The binder covers a patch of the target built mostly from helices. Its center is greasy, with Val14, Leu26, Leu27, Ile31, Pro59, Ala60, Ala63 and Phe64. Positive charge rings it, from Arg16, Arg23, Lys55, Arg56 and Lys66, and His67 sits beside the greasy center. The target is ribonuclease VapC from Bacteria, the toxin half of a toxin–antitoxin pair. The binder is a small helical protein that meets this patch with its second and third helices and the loop after them.

Target sequence: MPLYMLDTDTCAFVMRGPSENLRGKLLATPIDEQAISVITLAELLFGIKLSSQAKRNRPALDAFVKHLTVMEWPEEAAEHYAEIRAHLHKSGQMIGANDLLIASHARCVGAVVVTNNEREFRRVPALKVENWL

Starting design, the first working design: SDRERIRRIVERIVERLEELLAMAEAYEEGEFPEEDEADVVEQLFELLEELAEVAGMSPEERYSLWLKFVGLFRDPERLKKAIEEFERLAEALA

Structure prediction before any mutation:
């Protein structure tokens, strides 16, 4: 019963019209096992704020978030964040700031991160990563 | 009846899809008011929600239905296929 946490780019691919492979994975995975971090929601909303097509894209986002769980970033993820950030700093392998928050969130709750940026997310120790593209 | 109500919702969905198809084809040829498209898209998702409710769809069925429509805007070939599918559904419910 793994929980799958879709990252920002994966969600963007879904809303633009998923490929056959991505659509198949979404349909094969029980909806109650699919989630996004509130950090991902924030990034998606930011992308809409920057888009010249915001009016068109907002209804798609609103509809999307009605279907799956949007998870608040838990206090318990703070320890994961600090540990991961220190590790990546010491190894010179820092990832994007919001990706770090998403990775910390996913590791904290035992979720699998679904991303097309496997290389960066796999830098995070003990994080489960899949690519559904 | 629920069957008759579902048929009417499906017919309204077809109407919204036909409007989107006309917009998609016009967009390929020139300018198109963005505001009209956004309104039609919103109405389409409202109708899908109404359909799901009247048909008693499970969360999985609602997600599957939504996935069918996500990203089809400005794609005339996908819009035509969706129209044909839903027209057949409306005929089956008549």

All structures here are models, and whether a substitution helps, hurts or leaves binding alone is computed, not measured.

### Variant 1: Glu60 to Gln, Arg62 to Ser

Glu60 and Arg62, both on helix 3, become Gln and Ser. The pair is predicted to stabilize the complex, so both substitutions enter the working design. Glu60 rests on the target's Ile31 but sits near the like-charged Asp32. Gln60 keeps Ile31, adds Pro30, and its side chain hydrogen-bonds to the backbone of Ile31. Arg62 only grazes the target's His67, whereas Ser62 hydrogen-bonds to it. Relief of the charge clash may contribute, though the two changes are not separated.

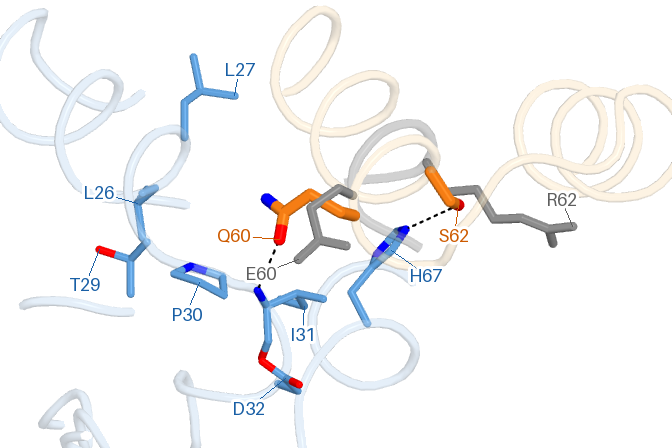
Close-up of Glu60 to Gln and Arg62 to Ser near target residues Pro30, Ile31, Asp32 and His67, with the old side chains gray, the new ones orange and the target blue. In every panel, a dashed line is a polar contact in that particular model; the discussion ignores those that don't recur across predictions.

### Variant 2: Glu35 to Asp, Trp66 to Gln

Here Glu35 on helix 2 shortens to Asp, and Trp66 on helix 3 becomes Gln. The variant ranks lower, and the working design stays as it was. Trp66 lies against the target's Val14, Ala63, Phe64 and His67; Gln66 keeps only light contact with Ala63 and His67. Asp35 loses a faint touch on the target's Lys55. New contacts appear elsewhere, including a hydrogen bond from the binder's Glu34 to the target's Gln53, but they do not make up the difference. A likely reason is that a polar side chain replaces a large aromatic one on a greasy surface.

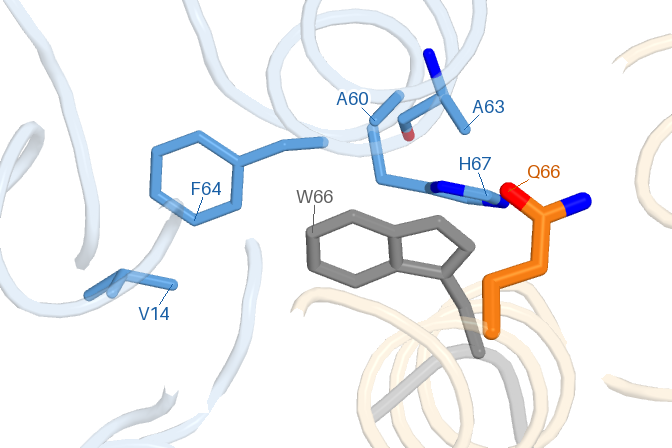
Close-up of Trp66 to Gln beside target residues Val14, Ala63, Phe64 and His67.

### Variant 3: Gln60 to Trp, Tyr63 to Gln

Two helix 3 neighbors change: Gln60 to Trp and Tyr63 to Gln. The calculation strongly disfavors this variant, which is set aside. In the working design, Gln60 touches the target's Pro30 and Ile31 and bonds to the backbone of Ile31, while Tyr63 lies on Ile31, Gln34 and His67 and hydrogen-bonds to Gln34. The model cannot settle on a reliable placement for either new side chain. Swapping the bulky and polar positions probably suits neither spot, but the pair cannot be split.

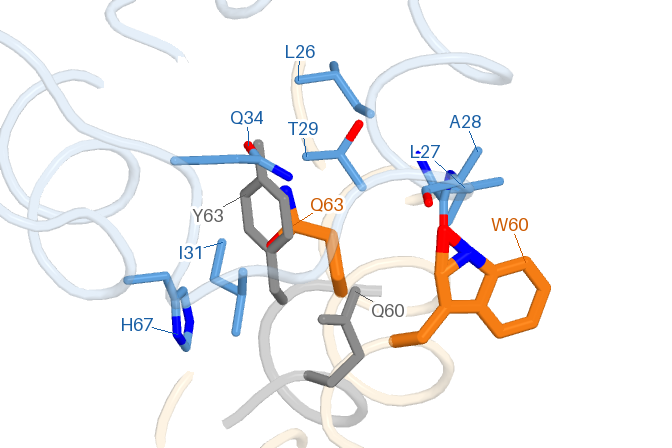
Close-up of Gln60 to Trp and Tyr63 to Gln near target residues Thr29, Ile31, Gln34 and His67.

### Variant 4: Val70 to Ile, Arg74 to Glu

In the loop after helix 3, Val70 becomes Ile and Arg74 becomes Glu. The score barely moves, and the working design is kept. Ile70 still rests on the target's Met15 but gives up Pro18. Arg74 sits against the target's Arg56, like charge beside like; Glu74 turns that into a salt bridge. Such a bridge might be expected to help, yet no gain is predicted, perhaps because charge at this spot counts for little.

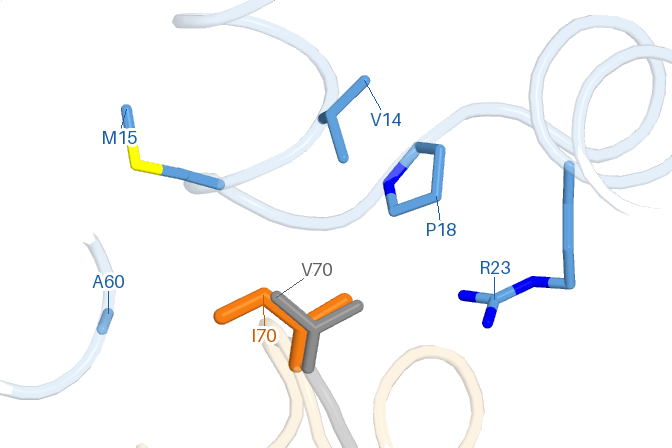
Close-up of Val70 to Ile near target residues Val14, Met15 and Pro18.

### Variant 5: Asp39 to Glu, Leu67 to Val

Asp39 on helix 2 lengthens to Glu, and Leu67 on helix 3 is trimmed to Val. The variant scores about level with the working design, which does not change. Val67 keeps everything Leu67 has: contact with the target's Leu26 and Leu27, and a hydrogen bond from its own backbone to Arg23. Glu39 loses only a faint touch on the target's Lys55. Both Leu and Val are greasy, which probably explains why either is accepted.

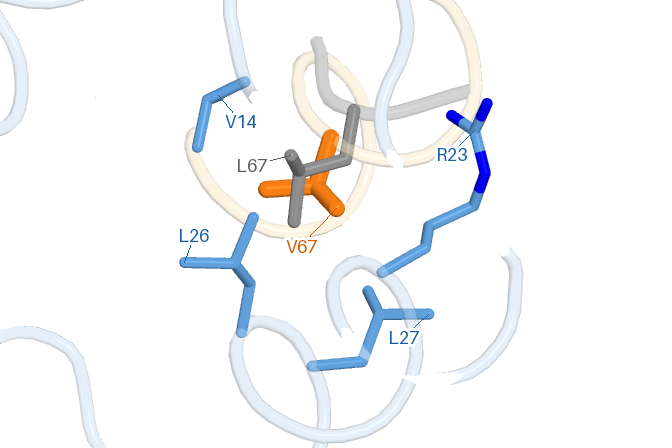
Close-up of Leu67 to Val near target residues Arg23, Leu26 and Leu27.

### Variant 6: Val41 to Trp, Phe45 to Leu

On helix 2, Val41 becomes Trp and Phe45 becomes Leu. No real change is predicted, and neither substitution is adopted. Trp41 gains contact with the target's Arg56 and a side-chain hydrogen bond to its backbone, where Val41 merely brushes Pro59. Phe45 covers the target's Pro59, Ala60 and Ala63; Leu45 holds only Pro59. Gains at one position may offset losses at the other, though the pairing leaves this open.

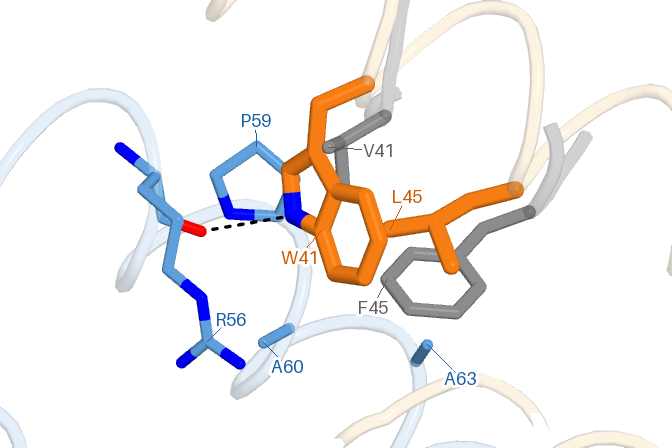
Close-up of Val41 to Trp and Phe45 to Leu near target residues Arg56, Pro59, Ala60 and Ala63.

### Variant 7: Tyr63 to Phe, Trp66 to Phe

Both helix 3 aromatics become Phe: Tyr63 loses its hydroxyl, and Trp66 gives way to a smaller ring. The modelled interaction gets stronger, and both substitutions join the working design. Phe63 gives up the hydrogen bond to the target's Gln34 but now lies on Leu26, Ile31, Phe64 and His67. Phe66 keeps Ala63, Phe64 and His67 while releasing Val14. It seems that greasy aromatic contact matters more here than the lost hydrogen bond, although the two substitutions share the credit.

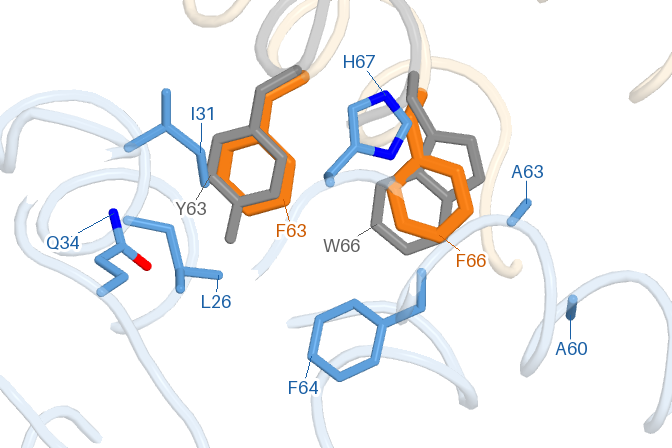
Close-up of Tyr63 to Phe and Trp66 to Phe near target residues Leu26, Ile31, Gln34, Phe64 and His67.

### Variant 8: Leu48 to Phe, Arg74 to Gly

Leu48 on helix 2 becomes Phe, and loop residue Arg74 becomes Gly. The calculation sees little difference, so the working design stands. Residue 48 has no steady contact with the target in either form. Gly74 simply removes the positive charge that sits near the target's Arg56. As with Glu at this position, easing the like-charge pair brings no predicted benefit, which suggests the repulsion is weak.

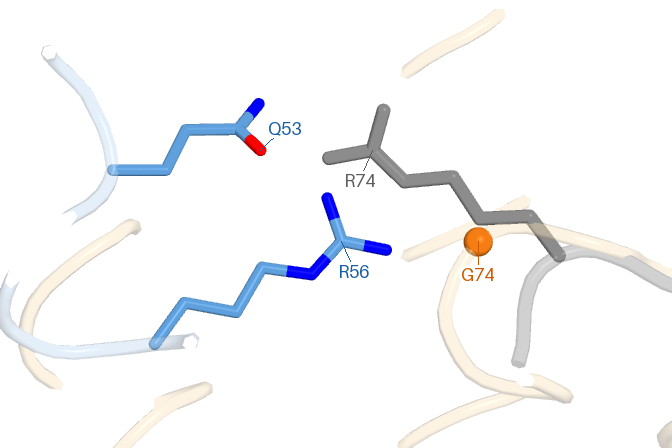
Close-up of Arg74 to Gly near target residues Gln53 and Arg56.

### Variant 9: Glu49 to Gln, Pro59 to Ala

Glu49 on helix 2 becomes Gln, and the binder's own Pro59, on helix 3, becomes Ala. The result is a near tie, and the working design is retained. Glu49 forms a salt bridge with the target's Lys66; Gln49 replaces it with a hydrogen bond. Ala59 touches the target's Ile31 and His67 as lightly as Pro59 touches Ile31. A neutral polar partner for Lys66 appears to serve about as well as a charged one.

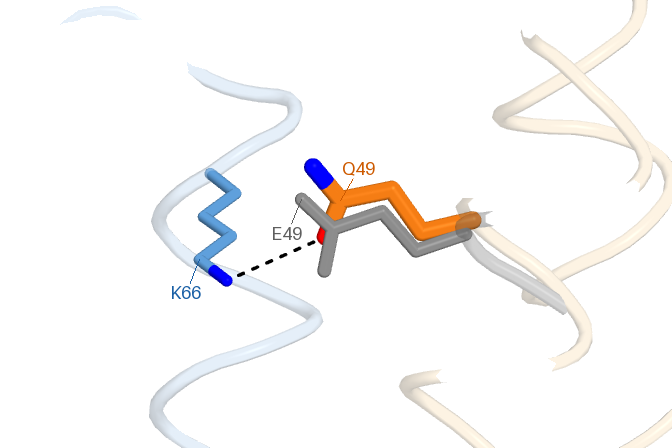
Close-up of Glu49 to Gln beside target residue Lys66.

### Variant 10: Gly71 to Phe, Arg74 to Tyr

Two aromatics enter the loop, Gly71 to Phe and Arg74 to Tyr. The pair is predicted to destabilize the complex and is dropped. Phe71 settles on the target's Gly17 and Pro18, where Gly71 only skims Met15, Arg16 and Gly17, and Tyr74 lies on Arg56. Despite this added contact, the backbone hydrogen bond from the binder's Leu67 to the target's Arg23 disappears. Bulk in the loop may disturb its neighbors, but which substitution is responsible is unclear.

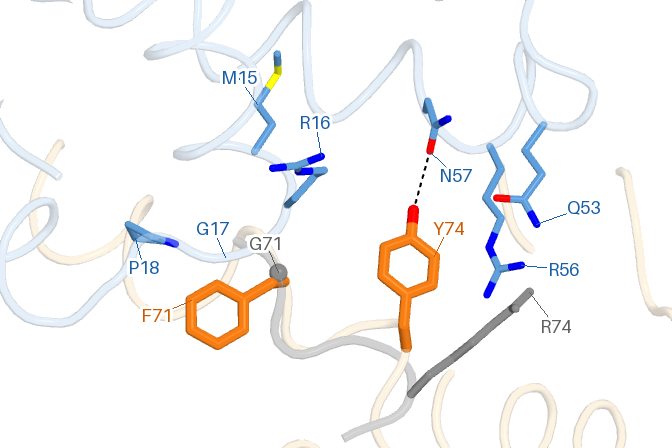
Close-up of Gly71 to Phe and Arg74 to Tyr near target residues Met15, Gly17, Pro18 and Arg56.

### Variant 11: Glu34 to Lys, Gln60 to Glu

Glu34 on helix 2 becomes Lys, and Gln60 on helix 3 returns to Glu. This variant is inferior by the score, and the working design keeps Gln60. Residue 34 makes no steady contact before or after. Gln60 bonds through its side chain to the backbones of the target's Thr29 and Ile31 and rests on Pro30 and Ile31; Glu60 retains only Ile31. The neutral side chain probably suits this spot better, with the target's Asp32 close by.

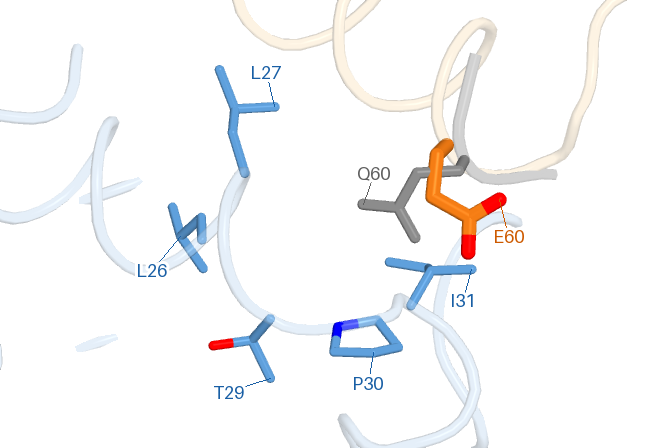
Close-up of Gln60 to Glu near target residues Thr29, Pro30 and Ile31.

### Variant 12: Phe45 to Leu, Ser62 to His

Phe45 on helix 2 becomes Leu again, this time with Ser62 to His on helix 3. The two designs are hard to tell apart by the calculation, and the working design remains. Leu45 holds the target's Pro59 and Ala63 but lets go of Ala60. Ser62 hydrogen-bonds to the target's His67 through both backbone and side chain; His62 lies against that histidine instead. A smaller greasy residue at 45 still fits the greasy surface, which may be why little is lost.

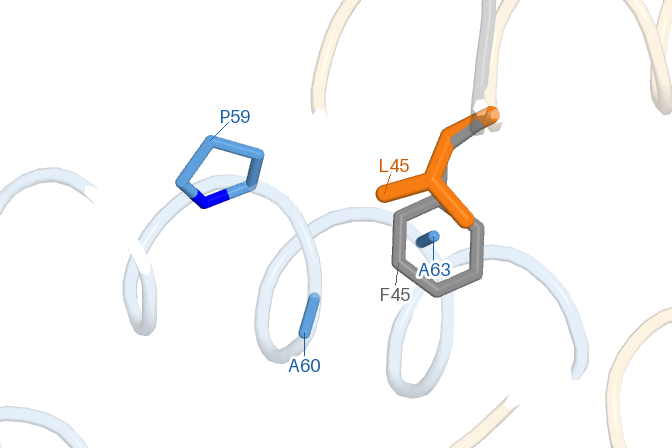
Close-up of Phe45 to Leu near target residues Pro59, Ala60 and Ala63.

### Variant 13: Ala52 to Val, Asp75 to His

Ala52 on helix 2 becomes Val, and Asp75 in the loop becomes His. The variant ranks higher, and both substitutions are carried forward. Neither position steadily touches the target before or after. Elsewhere, the binder's Gly71 gains a backbone-to-backbone hydrogen bond with the target's Met15, while Glu42 leaves the target's Pro59. These contacts do not clearly explain the predicted gain.

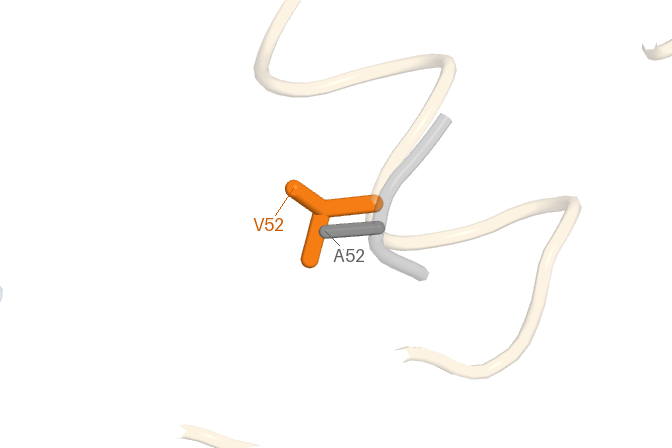
Close-up of Ala52 to Val, with no target residue near enough to be drawn.

### Variant 14: Pro59 to Lys, Ser64 to Ala

On helix 3, the binder's Pro59 becomes Lys and Ser64 becomes Ala. Predicted binding holds steady, and the working design is unchanged. Lys59 rests more fully on the target's Ile31 and His67, which Pro59 only brushes. Ala64 touches the target's Leu27 as faintly as Ser64 does. The extra contact seems to add little at this edge of the interface.

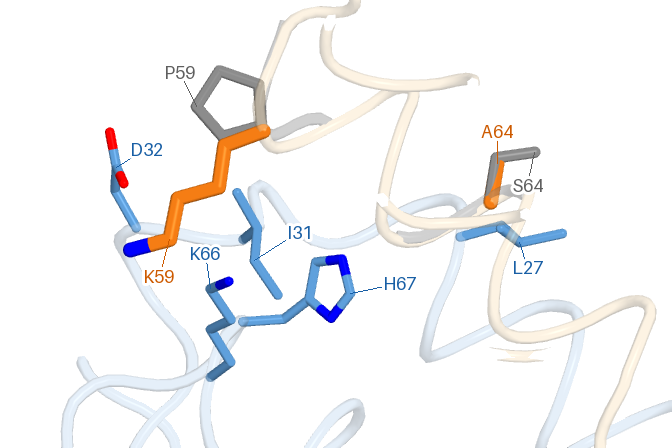
Close-up of Pro59 to Lys and Ser64 to Ala near target residues Leu27, Ile31 and His67.

### Variant 15: Phe45 to Tyr, Phe73 to Val

Phe45 on helix 2 gains a hydroxyl as Tyr, and Phe73 in the loop shrinks to Val. The variant is disfavored by the calculation and goes no further. Tyr45 still covers the target's Pro59, Ala60 and Ala63, and Val73 still rests on Arg56, though the binder's Val41 loses its own contact with Arg56. One possible cost is the polar hydroxyl at a greasy site, but the contacts do not settle the matter.

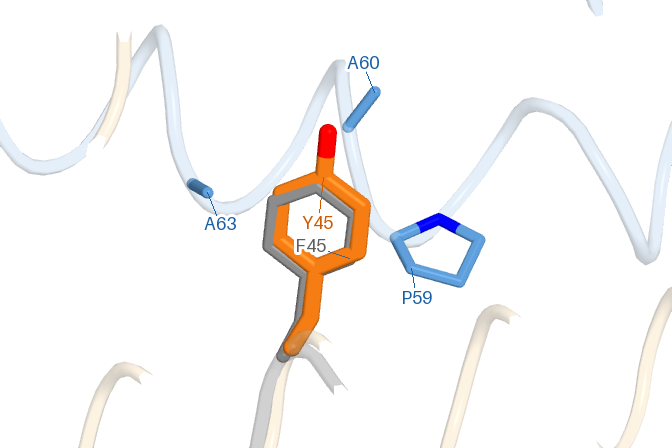
Close-up of Phe45 to Tyr, paired with Phe73 to Val, near target residues Pro59, Ala60 and Ala63.

### Variant 16: Phe45 to Tyr, Lys80 to Arg

Phe45 becomes Tyr once more, now with Lys80 to Arg on helix 4. The modelled interaction gets much weaker, and the working design is kept. Tyr45 again matches the contacts of Phe45, residue 80 touches nothing steadily in either form, and the binder's Glu35 even gains a salt bridge with the target's Lys55. The contacts therefore fail to explain the size of the drop. The added hydroxyl remains a suspect, not a proven cause.

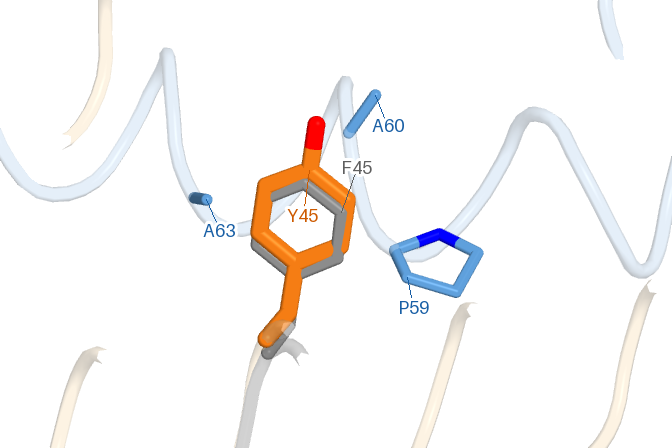
Close-up of Phe45 to Tyr, paired with Lys80 to Arg, near target residues Pro59, Ala60 and Ala63.

### Variant 17: Glu19 to Gln, Gln43 to Glu

Glu19 on helix 1 becomes Gln, and Gln43 on helix 2 becomes Glu. The outcome is neutral by the score, and the working design stays put. Neither residue has steady contact with the target in either form, so a flat result is unsurprising.

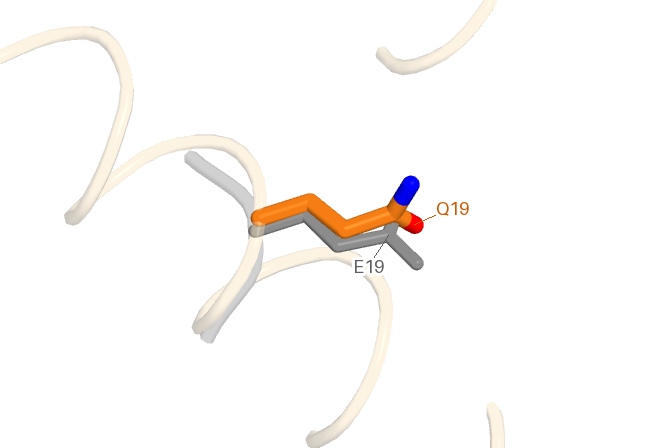
Close-up of Glu19 to Gln, with no target residue near enough to be drawn.

### Variant 18: Lys68 to Ile, Phe73 to Val

Lys68 on helix 3 becomes Ile, and Phe73 in the loop becomes Val. The pair is predicted to destabilize the complex severely and is rejected. Phe73 lies on the target's Arg56; here Val73 loses that contact. Ile68 grazes the target's Arg23 just as Lys68 does. The backbone bond between the binder's Gly71 and the target's Met15 also vanishes. The smaller side chain at 73 may simply reach less of the target, though Ile68 could share the blame.

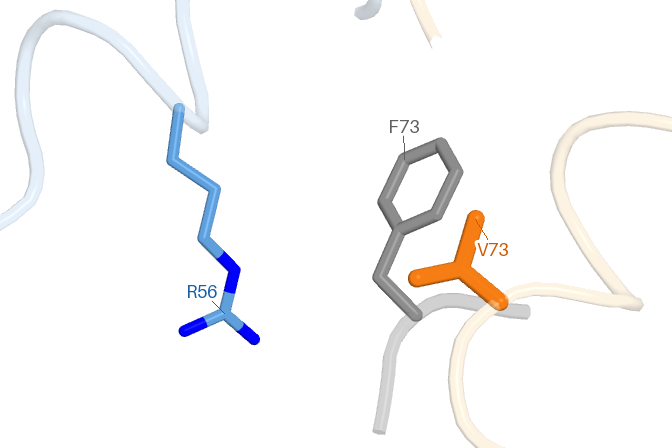
Close-up of Phe73 to Val beside target residue Arg56.

### The design that emerges

The best design is the working design adopted at variant 13. It carries Gln60, Ser62, Phe63, Phe66, Val52 and His75, and it ranks far above the starting design by the calculation.

Final design: SDRERIRRIVERIVERLEELLAMAEAYEEGEFPEEDEADVVEQLFELLEELVEVAGMSPQESFSLFLKFVGLFRHPERLKKAIEEFERLAEALA

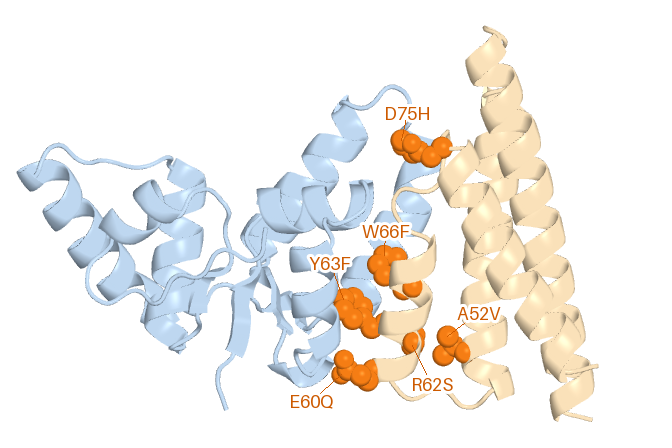
The whole final complex, target pale blue and binder pale orange, with the side chains that differ from the start as orange spheres.

### What this target wants from a binder

The predictions favor a greasy, largely aromatic core with neutral polar groups at its edge. Positions 63 and 66 carry Phe against the target's Leu26, Ile31, Ala63, Phe64 and His67; both variants that place Gln at one of them rank lower, though always alongside another change. Position 45 wants a purely greasy side chain over Pro59, Ala60 and Ala63: Phe serves, Leu is tolerated, and both variants with Tyr fall. Position 67 accepts Leu or Val against Leu26 and Leu27.

At position 60, a neutral side chain that can hydrogen-bond to the backbones of Thr29 and Ile31 looks best; Glu and Trp each appear in weaker variants. Ser62 pairs well with His67, although His is tolerated there.

In the loop, keeping Phe73 on Arg56 is prudent, since both variants with Val rank lower, and keeping Gly71 small is the safer choice. Position 74 is forgiving: Glu and Gly change little, and repairing its like-charge contact earns nothing. Glu49 can become Gln without a predicted penalty. Glu37, which forms a salt bridge with Arg56, is never varied, so its worth is untested.

The things to avoid are polar replacements in the greasy core, acid near Asp32, and bulk added to the loop merely to gain contact. Val52 and His75 are a reminder that a predicted gain can come from residues that never touch the target. Because substitutions are tried in pairs, these lessons are leads to test one at a time.